# Redesigning a nanobody against a SelT/SelW/SelH family protein

Our target is a SelT/SelW/SelH family protein from Anaerolineaceae: MINKLSIEYCVPCQFEKSATDLAAILQDQFGLPKDAITLIPSKKIGTFEVMVNDELIYSKQKSGRLPQPDEIINLILLQKKDRGNG

Our starting nanobody, numbered sequentially along its chain: QVQLVESGGGVVQPGRSLRLSCAASGSISSFDIIGWYRQAPGKQRELVASILTSDGDTNYADSVKGRFTISRDNSKNTMYLQMNSLKPEDTAVYYCYAFKVYYEDGIPYGPSKYWGQGTQVTVSS

Structure prediction before any mutation:
């Protein structure tokens, strides 16, 4: 279950559209209310970080690119199953 | 490298059934998630059904729950989508899909994804 989701994105990099598009896709795919997703504008250059239920599931800093929506969907599905610890 | 090939699409009347197949050139159990997406004209690609390969747990889009069933046969490296009670809104190109994620220090990075070429499903009288 997704209780909270946040997308931290670099404003100077013009990543706002990527963040809002991703949020809309996730809201539609998982039936999320608007207040379940928090968009966090950041001045940190290059940042695009997705957190779900206080766990970082995608880091552009780590992966080196913006995520595709299907990647975030699948990472959420893997997290919902609680693969790390049960 | 890894190839996914869909089959089983076609034109059917509302209320009928179709079964899609997806054959993989490699072991489907080596991925973390396998599944099906679809894309209707003018719409973005959406997840239809998925299997977590480690334990076989499934997930379905709300619009197909109770009507579609995803399954797999690991010995044939094939996954299936049984589509019952088809509706005109199910009309789309259906893509099979495989996803592998890597972790470093517990953080996902560098995921690999593979798509099939797509098979058309048209539900129309």
């Amino acid at each position: 279950m997704i209780n909270k989701l946040s997308i931290e994105y670099c404003v100077p990099c013009q990543f706002e559209k990527s963040a809002t598009d991703l949020a809309a896709i996730l809201q539609d795919q998982f039936g999320l209310p608007k207040d379940a997703i928090t968009l966090i504008p950041s001045k940190k250059i290059g940042t695009f970080e997705v957190m779900v239920n206080d766990e970082l599931i995608y880091s552009k800093q780590k992966s080196g690119r913006l995520p595709q929506p299907d990647e975030i969907i699948n990472l959420i599905l893997l997290q919902k199953k609680d693969r790390g610890n049960g | 490298q890894v190839q996914l090939v869909e089959s089983g699409g076609g034109v059917v009347q509302p209320g009928r059934s179709l079964r899609l197949s997806c054959a993989a050139s490699g072991s489907i159990s080596s991925f973390d998630i396998i599944g099906w997406y679809r894309q209707a004209p003018g719409k973005q690609r959406e997840l239809v059904a998925s299997i977590l390969t480690s334990d076989g747990d499934t997930n379905y889009a709300d619009s197909v729950k109770g009507r579609f069933t995803i399954s797999r046969d690991n010995s044939k490296n094939t996954m299936y989508l049984q589509m019952n009670s088809l509706k005109p809104e199910d009309t789309a190109v259906y893509y099979c899909y495989a996803f592998k994620v890597y972790y470093e220090d517990g953080i996902p990075y560098g995921p690999s994804k593979y798509w099939g070429q797509g098979t058309q499903v048209t539900v129309s009288s």

Every structure and binding effect here is predicted by computation, not measured in a laboratory.

## Asp55Val

Following Asp55Val, the complex shows essentially unchanged predicted binding. This CDR2 aspartate only grazes the target's Lys81, whereas valine rests against it. The added contact may simply offset the lost charge. The starting sequence remains our working design.

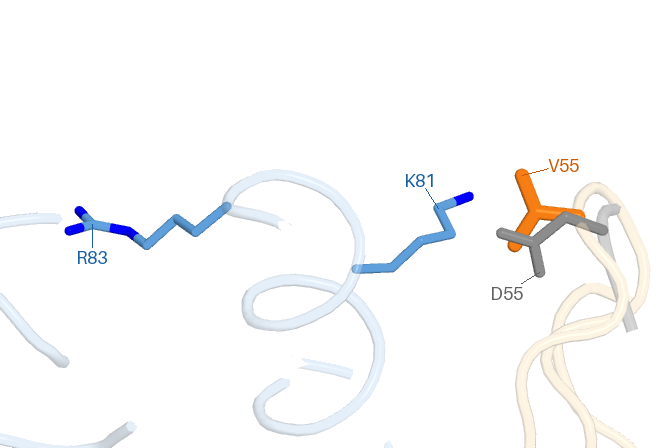
Asp55Val near target Lys81 and Arg83, with the old side chain gray, the new one orange and target residues blue. Each close-up shows one of several predicted models, with close polar atoms joined by dashes; the discussion ignores those that don't recur across predictions.

## Phe99Glu

Predicted binding after Phe99Glu: sharply reduced. In CDR3, Phe99 lies against Glu71, Asn74, Leu75 and Leu78 on a target helix. With glutamate, no reliable complex emerges. A negative charge probably suits neither the leucines nor the acidic Glu71.

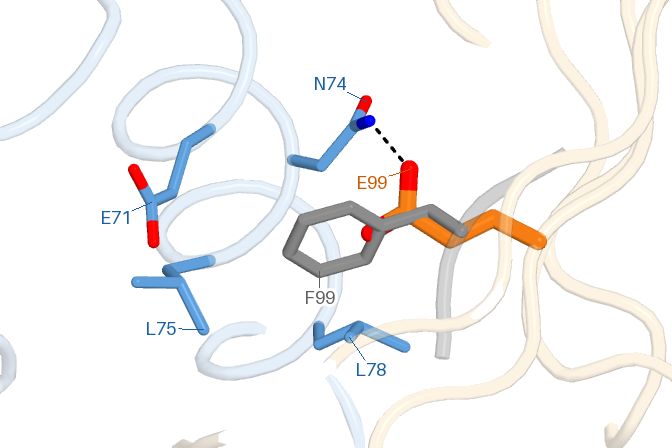
Phe99Glu beside target Glu71, Asn74, Leu75 and Leu78.

## Phe99Tyr

Once Phe99Tyr is introduced, the nanobody is predicted to bind about as well as before. The ring leaves the target's Leu75 and Leu78 and now hydrogen-bonds to Asp70 and Asn74, while binder Tyr97 and Lys113 lose some packing. It looks like an even trade, and phenylalanine stays.

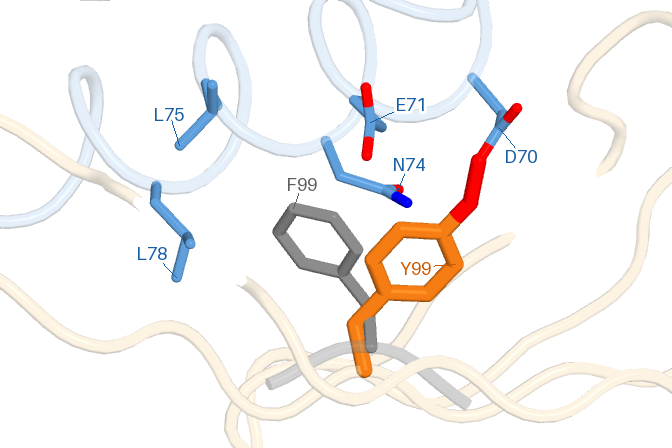
Phe99Tyr with target Asp70, Glu71, Asn74, Leu75 and Leu78.

## Asp32Tyr/Ile33Lys/Leu52Tyr

Following Asp32Tyr/Ile33Lys/Leu52Tyr, modelled binding is severely impaired. In the working design's CDR1, Asp32 meets target Leu78, and Ile33 covers target Asn74, Leu77 and Leu78. In CDR2, Leu52 meets target Lys81. The variant cannot be placed reliably. Lysine among leucines is a plausible cause, but either bulky tyrosine could contribute.

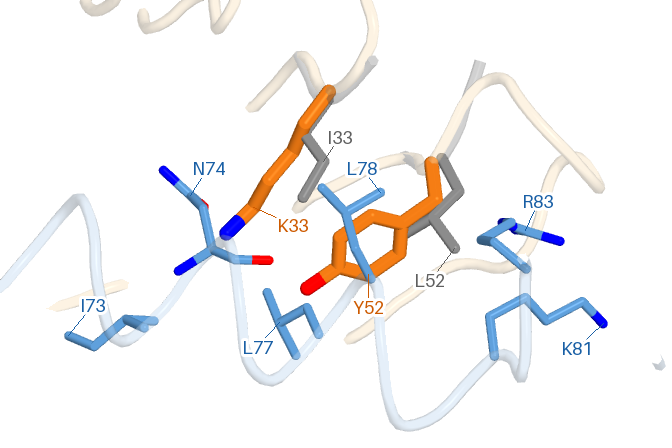
Leu52Tyr and Ile33Lys, laid onto the earlier design's pose, near target Asn74, Leu77, Leu78 and Lys81.

## Asn59Gln/Ile107Phe

Expected binding after Asn59Gln/Ile107Phe: about the same. Either amide at CDR2 position 59 touches target Leu77. In CDR3, Ile107 contacts target Leu56 and Lys62, and phenylalanine extends that to Ile57, Tyr58 and Ser59. However, binder Asp105 loses its salt bridge to target Lys62, perhaps cancelling the gain. Neither change is kept.

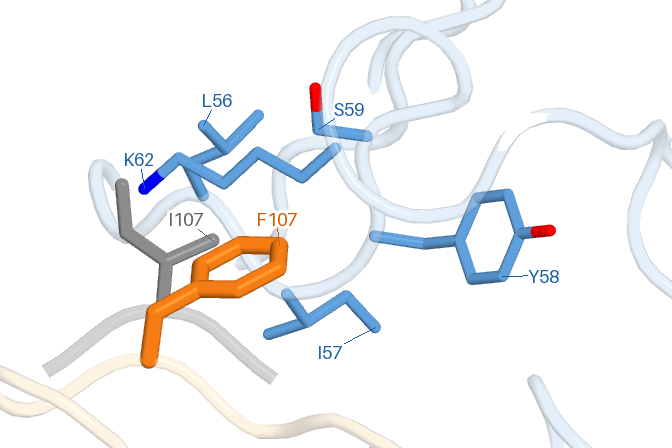
Ile107Phe with target Leu56, Ile57, Tyr58, Ser59 and Lys62.

## Phe99Leu/Ile107Lys/Lys113Ser

Once Phe99Leu/Ile107Lys/Lys113Ser is introduced, the nanobody becomes a weaker binder in the prediction. These CDR3 changes remove the ring from the target helix, put a positive charge where Ile107 meets target Lys62, and remove the lysine that pairs with target Asp70 and Glu71. Any could hurt, and the variant's placement is too uncertain to tell us more.

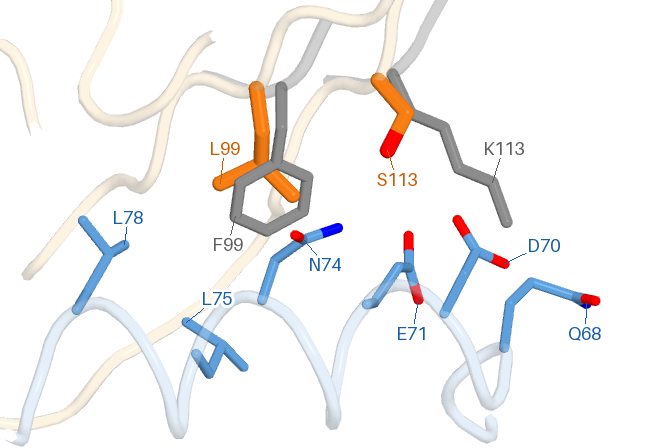
Phe99Leu and Lys113Ser near target Asp70, Glu71, Asn74 and Leu75.

## Phe99Asn

Following Phe99Asn, the complex shows impaired predicted binding. Where phenylalanine spreads along the target helix, asparagine only brushes Asn74. The binder's framework Leu47 also loses contact with target Ile73. A small polar side chain apparently cannot cover this partly hydrophobic surface.

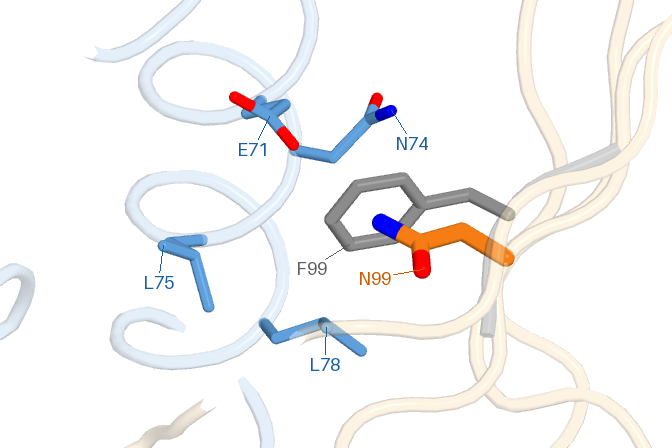
Phe99Asn beside target Glu71, Asn74, Leu75 and Leu78.

## Leu52Ile/Pro111Ala

Computed binding after Leu52Ile/Pro111Ala: improved. In CDR2, isoleucine touches target Lys81 just as leucine does, while in CDR3 alanine gives up most of proline's contact with target Glu71. Binder Asp105 and Lys113 also lose their salt bridges to target Lys62 and Glu71, respectively. These contacts do not explain the gain. Both changes enter the working design.

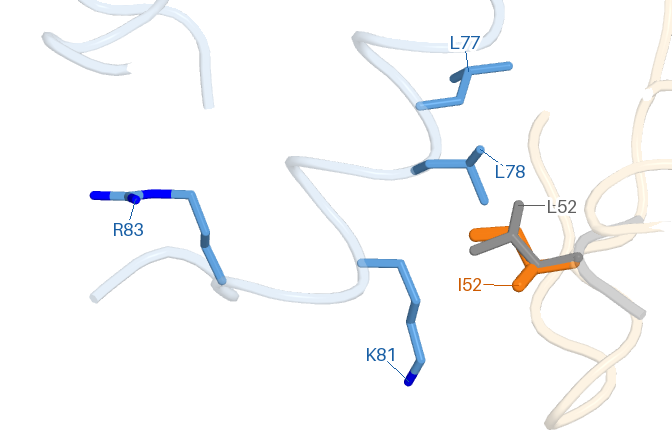
Leu52Ile among target Leu77, Leu78, Lys81 and Arg83.

## Asp32Leu/Tyr97Gly/Tyr109Thr

Once Asp32Leu/Tyr97Gly/Tyr109Thr is introduced, we have a much weaker predicted binder. Beforehand, Tyr97 in CDR3 both packs against and hydrogen-bonds to target Asp70 and Asn74, while binder Asp32 and Tyr109 touch target Leu78 and Lys62, respectively. Afterwards, there is no dependable pose. Glycine removes the whole side chain, making it a natural suspect, though this trial does not isolate it.

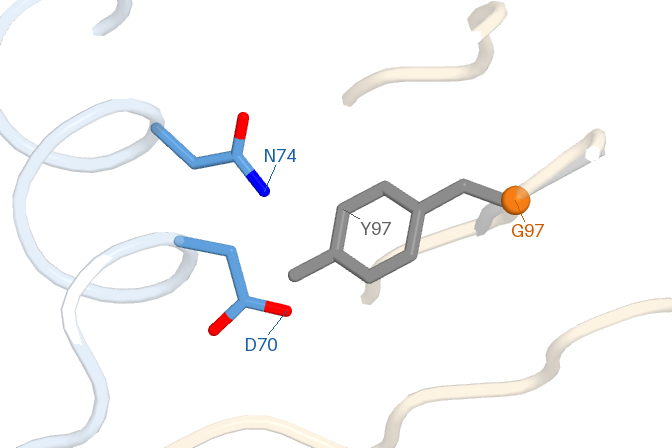
Tyr97Gly opposite target Asp70 and Asn74.

## Ser50Lys/Tyr97Ile

Following Ser50Lys/Tyr97Ile, modelled binding is impaired. Ser50 in CDR2 hardly reaches target Leu77, and lysine there finds a hydrogen bond to target Asn74. But isoleucine at 97 loses tyrosine's hydrogen bonds and holds no consistent contact. The binder shifts, and its framework Tyr37 lets go of target Asp70 and Asn74. The new bond seems insufficient to replace that polar network.

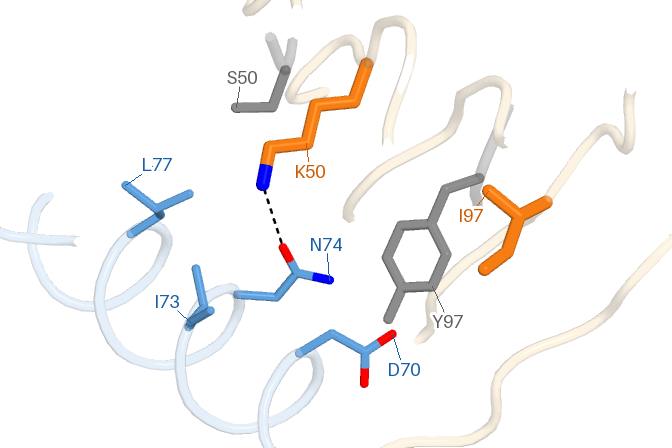
Tyr97Ile and Ser50Lys with target Asp70, Ile73, Asn74 and Leu77.

## Ile33Leu/Ser50Ala/Tyr103Arg

Predicted binding after Ile33Leu/Ser50Ala/Tyr103Arg: improved. Leucine at 33 keeps contact with target Asn74 and Leu77 but releases Leu78. Binder position 50 still only skims target Leu77, and CDR3 position 103, previously just reaching target Leu78, now grazes Leu75 too.

Elsewhere, binder Leu47 gains contact with target Leu77, and binder Ile52 trades target Lys81 for Leu78. A better hydrophobic fit may be responsible, but no single change can take the credit. All three are carried forward.

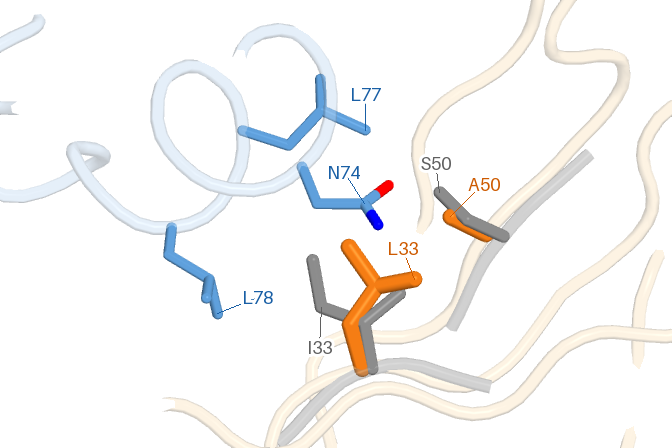
Ile33Leu and Ser50Ala near target Asn74, Leu77 and Leu78.

## Phe99Leu/Tyr102Leu/Lys113Ser

Once Phe99Leu/Tyr102Leu/Lys113Ser is introduced, the nanobody is expected to bind far more weakly. Of phenylalanine's target partners, Leu99 retains only Asn74. Serine at 113 loses the salt bridge to target Asp70, which pairs with framework Arg45 instead. CDR3 position 102 has no lasting contact either way. Binder Gln44 and Leu47 also part from target Ile25 and Gln29, respectively, suggesting that the disturbance spreads beyond the loop.

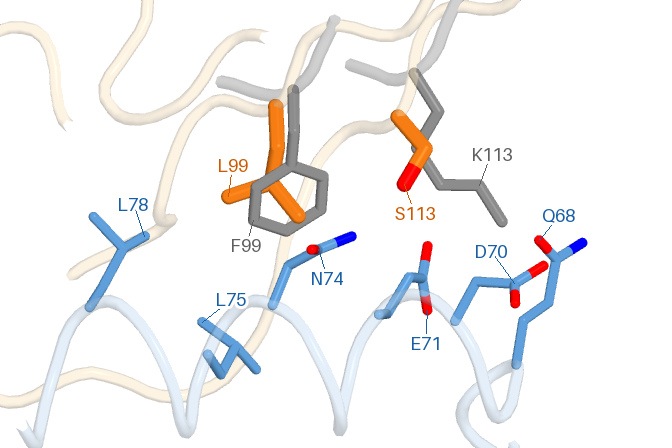
Phe99Leu and Lys113Ser with target Asp70, Glu71, Asn74 and Leu78.

## Leu33Gln/Asn59Gln

Following Leu33Gln/Asn59Gln, computed binding is greatly impaired. Both original residues lean on target Leu77, with Leu33 also touching target Asn74, and the variant finds no convincing placement. Asn59Gln is tolerated alongside Ile107Phe, so suspicion falls on position 33, where a polar amide replaces a hydrophobic side chain.

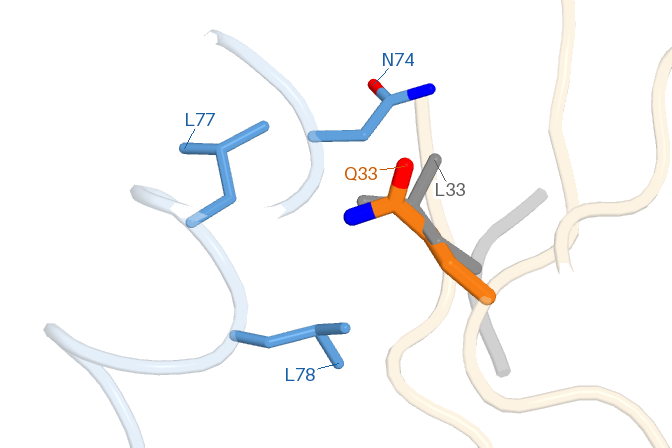
Leu33Gln beside target Asn74, Leu77 and Leu78.

## Phe99Leu

Expected binding after Phe99Leu alone: sharply reduced. The ring's contacts with target Glu71, Asn74, Leu75 and Leu78 give way to an unresolved complex. So hydrophobicity alone seems insufficient. Since tyrosine is tolerated while leucine, asparagine and glutamate are not, we can infer a preference for a broad aromatic ring.

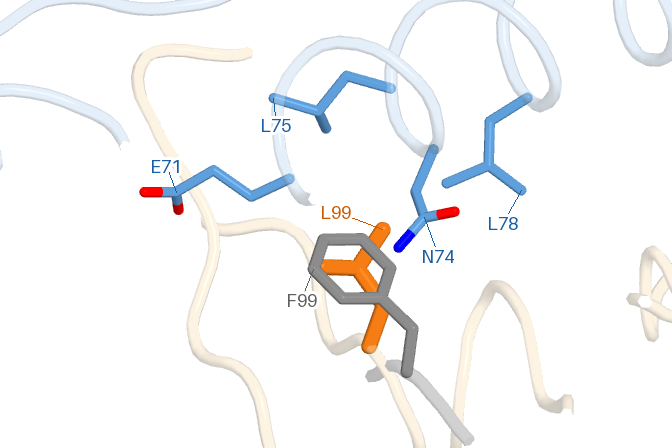
Phe99Leu beside target Glu71, Asn74, Leu75 and Leu78.

## Lys113Arg

Once Lys113Arg is introduced, the nanobody becomes a tighter predicted binder. Arginine preserves lysine's salt bridge to target Asp70 and its contact with Glu71, and also reaches target Gln68. Its longer side chain and flat guanidinium group probably cover this polar patch better. Over in CDR2, Asp57 gains a salt bridge to target Lys81, which may help too. The change joins the working design.

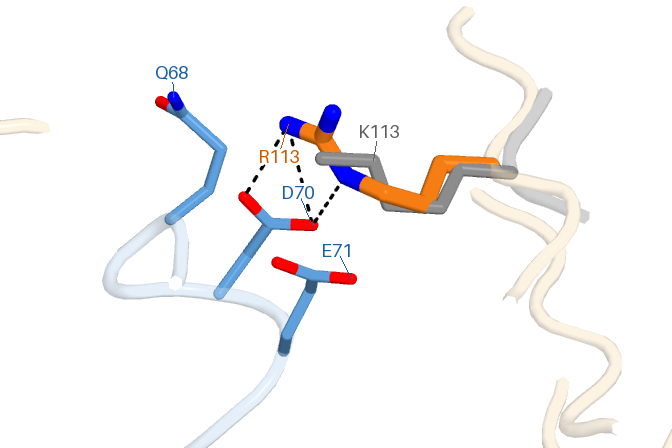
Lys113Arg with target Gln68, Asp70 and Glu71.

## Tyr102Leu/Arg113Ser

Following Tyr102Leu/Arg113Ser, the complex shows severely impaired predicted binding. Binder position 102 again makes no stable contact, while serine at 113 loses target Gln68 and Asp70 and scarcely reaches Glu71. The binder moves, breaking the backbone hydrogen bond from its Leu47 to target Gln29. New salt bridges to target Lys62 and Lys81 do not compensate. Losing arginine is the likelier cause, although the two changes are not separated.

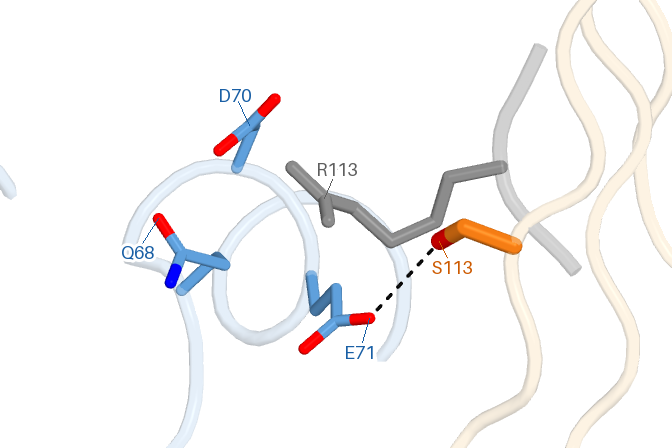
Arg113Ser with target Gln68, Asp70 and Glu71.

## Phe99Leu/Asp105Gly/Ser112Ala

Modelled binding after Phe99Leu/Asp105Gly/Ser112Ala: greatly reduced. Leucine merely brushes target Glu71, Asn74 and Leu78, where phenylalanine sits closely. CDR3 positions 105 and 112 have no persistent contact before or after. Binder Tyr109 gains a backbone hydrogen bond with target Ser59, but binder Asp57 loses target Lys81. The result is consistent with the cost of Phe99Leu alone.

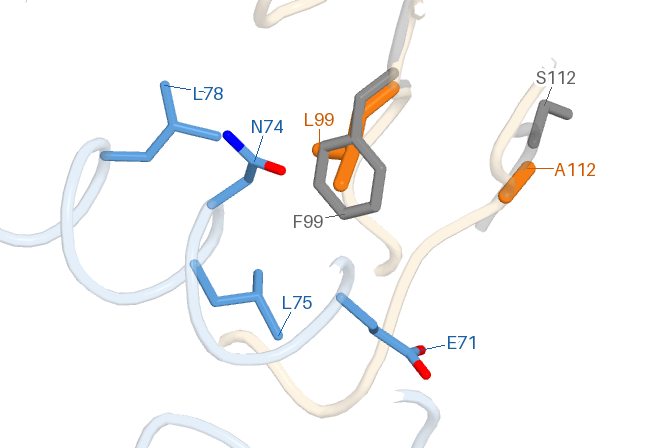
Phe99Leu and Ser112Ala with target Glu71, Asn74, Leu75 and Leu78.

## Ile33Leu/Ser50Ala/Leu52Ile/Tyr103Arg/Pro111Ala/Lys113Arg

The best design carries these six changes and is predicted to bind far better than the start, with a confidently modelled interface: QVQLVESGGGVVQPGRSLRLSCAASGSISSFDLIGWYRQAPGKQRELVAAIITSDGDTNYADSVKGRFTISRDNSKNTMYLQMNSLKPEDTAVYYCYAFKVYREDGIPYGASRYWGQGTQVTVSS

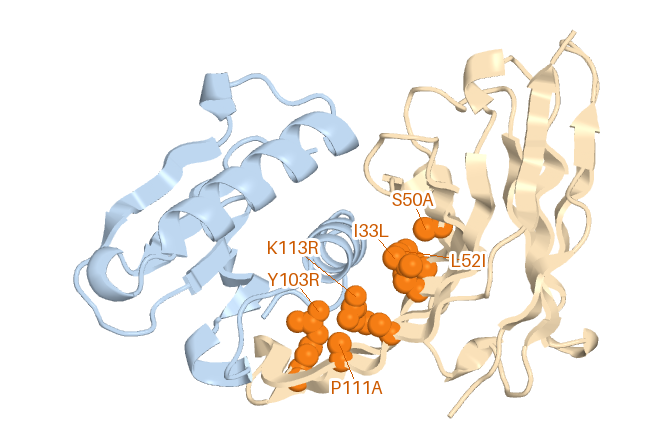
The whole final complex, with the target pale blue, the binder pale orange and side chains that differ from the start as orange spheres.

So what does this target want? The predictions favor a binder that covers its helix from Asp70 to Leu78. At the acidic end, they favor arginine at binder position 113, paired with target Asp70, and tyrosine at 97, hydrogen-bonded to target Asp70 and Asn74 and supported by framework Tyr37. In the middle, they favor an aromatic ring at binder position 99, where phenylalanine and tyrosine fare similarly.

Around target Leu77 and Leu78, they favor aliphatic side chains, such as the binder's Leu33, Leu47 and Ile52. Just beyond, acidic residues complement the target's positive charges: in the final model, binder Asp55 pairs with Arg83, and binder Asp57 with Lys81 and Arg83.

The predictions argue most clearly against losing the ring at binder position 99. With less certainty, because those changes come in groups, they also disfavor polar or charged residues at 33, removing tyrosine at 97, and shortening 113 to serine. Extra contact at the edges, as with binder Val55 or Phe107, brings no evident predicted gain, so the fit along the helix comes first.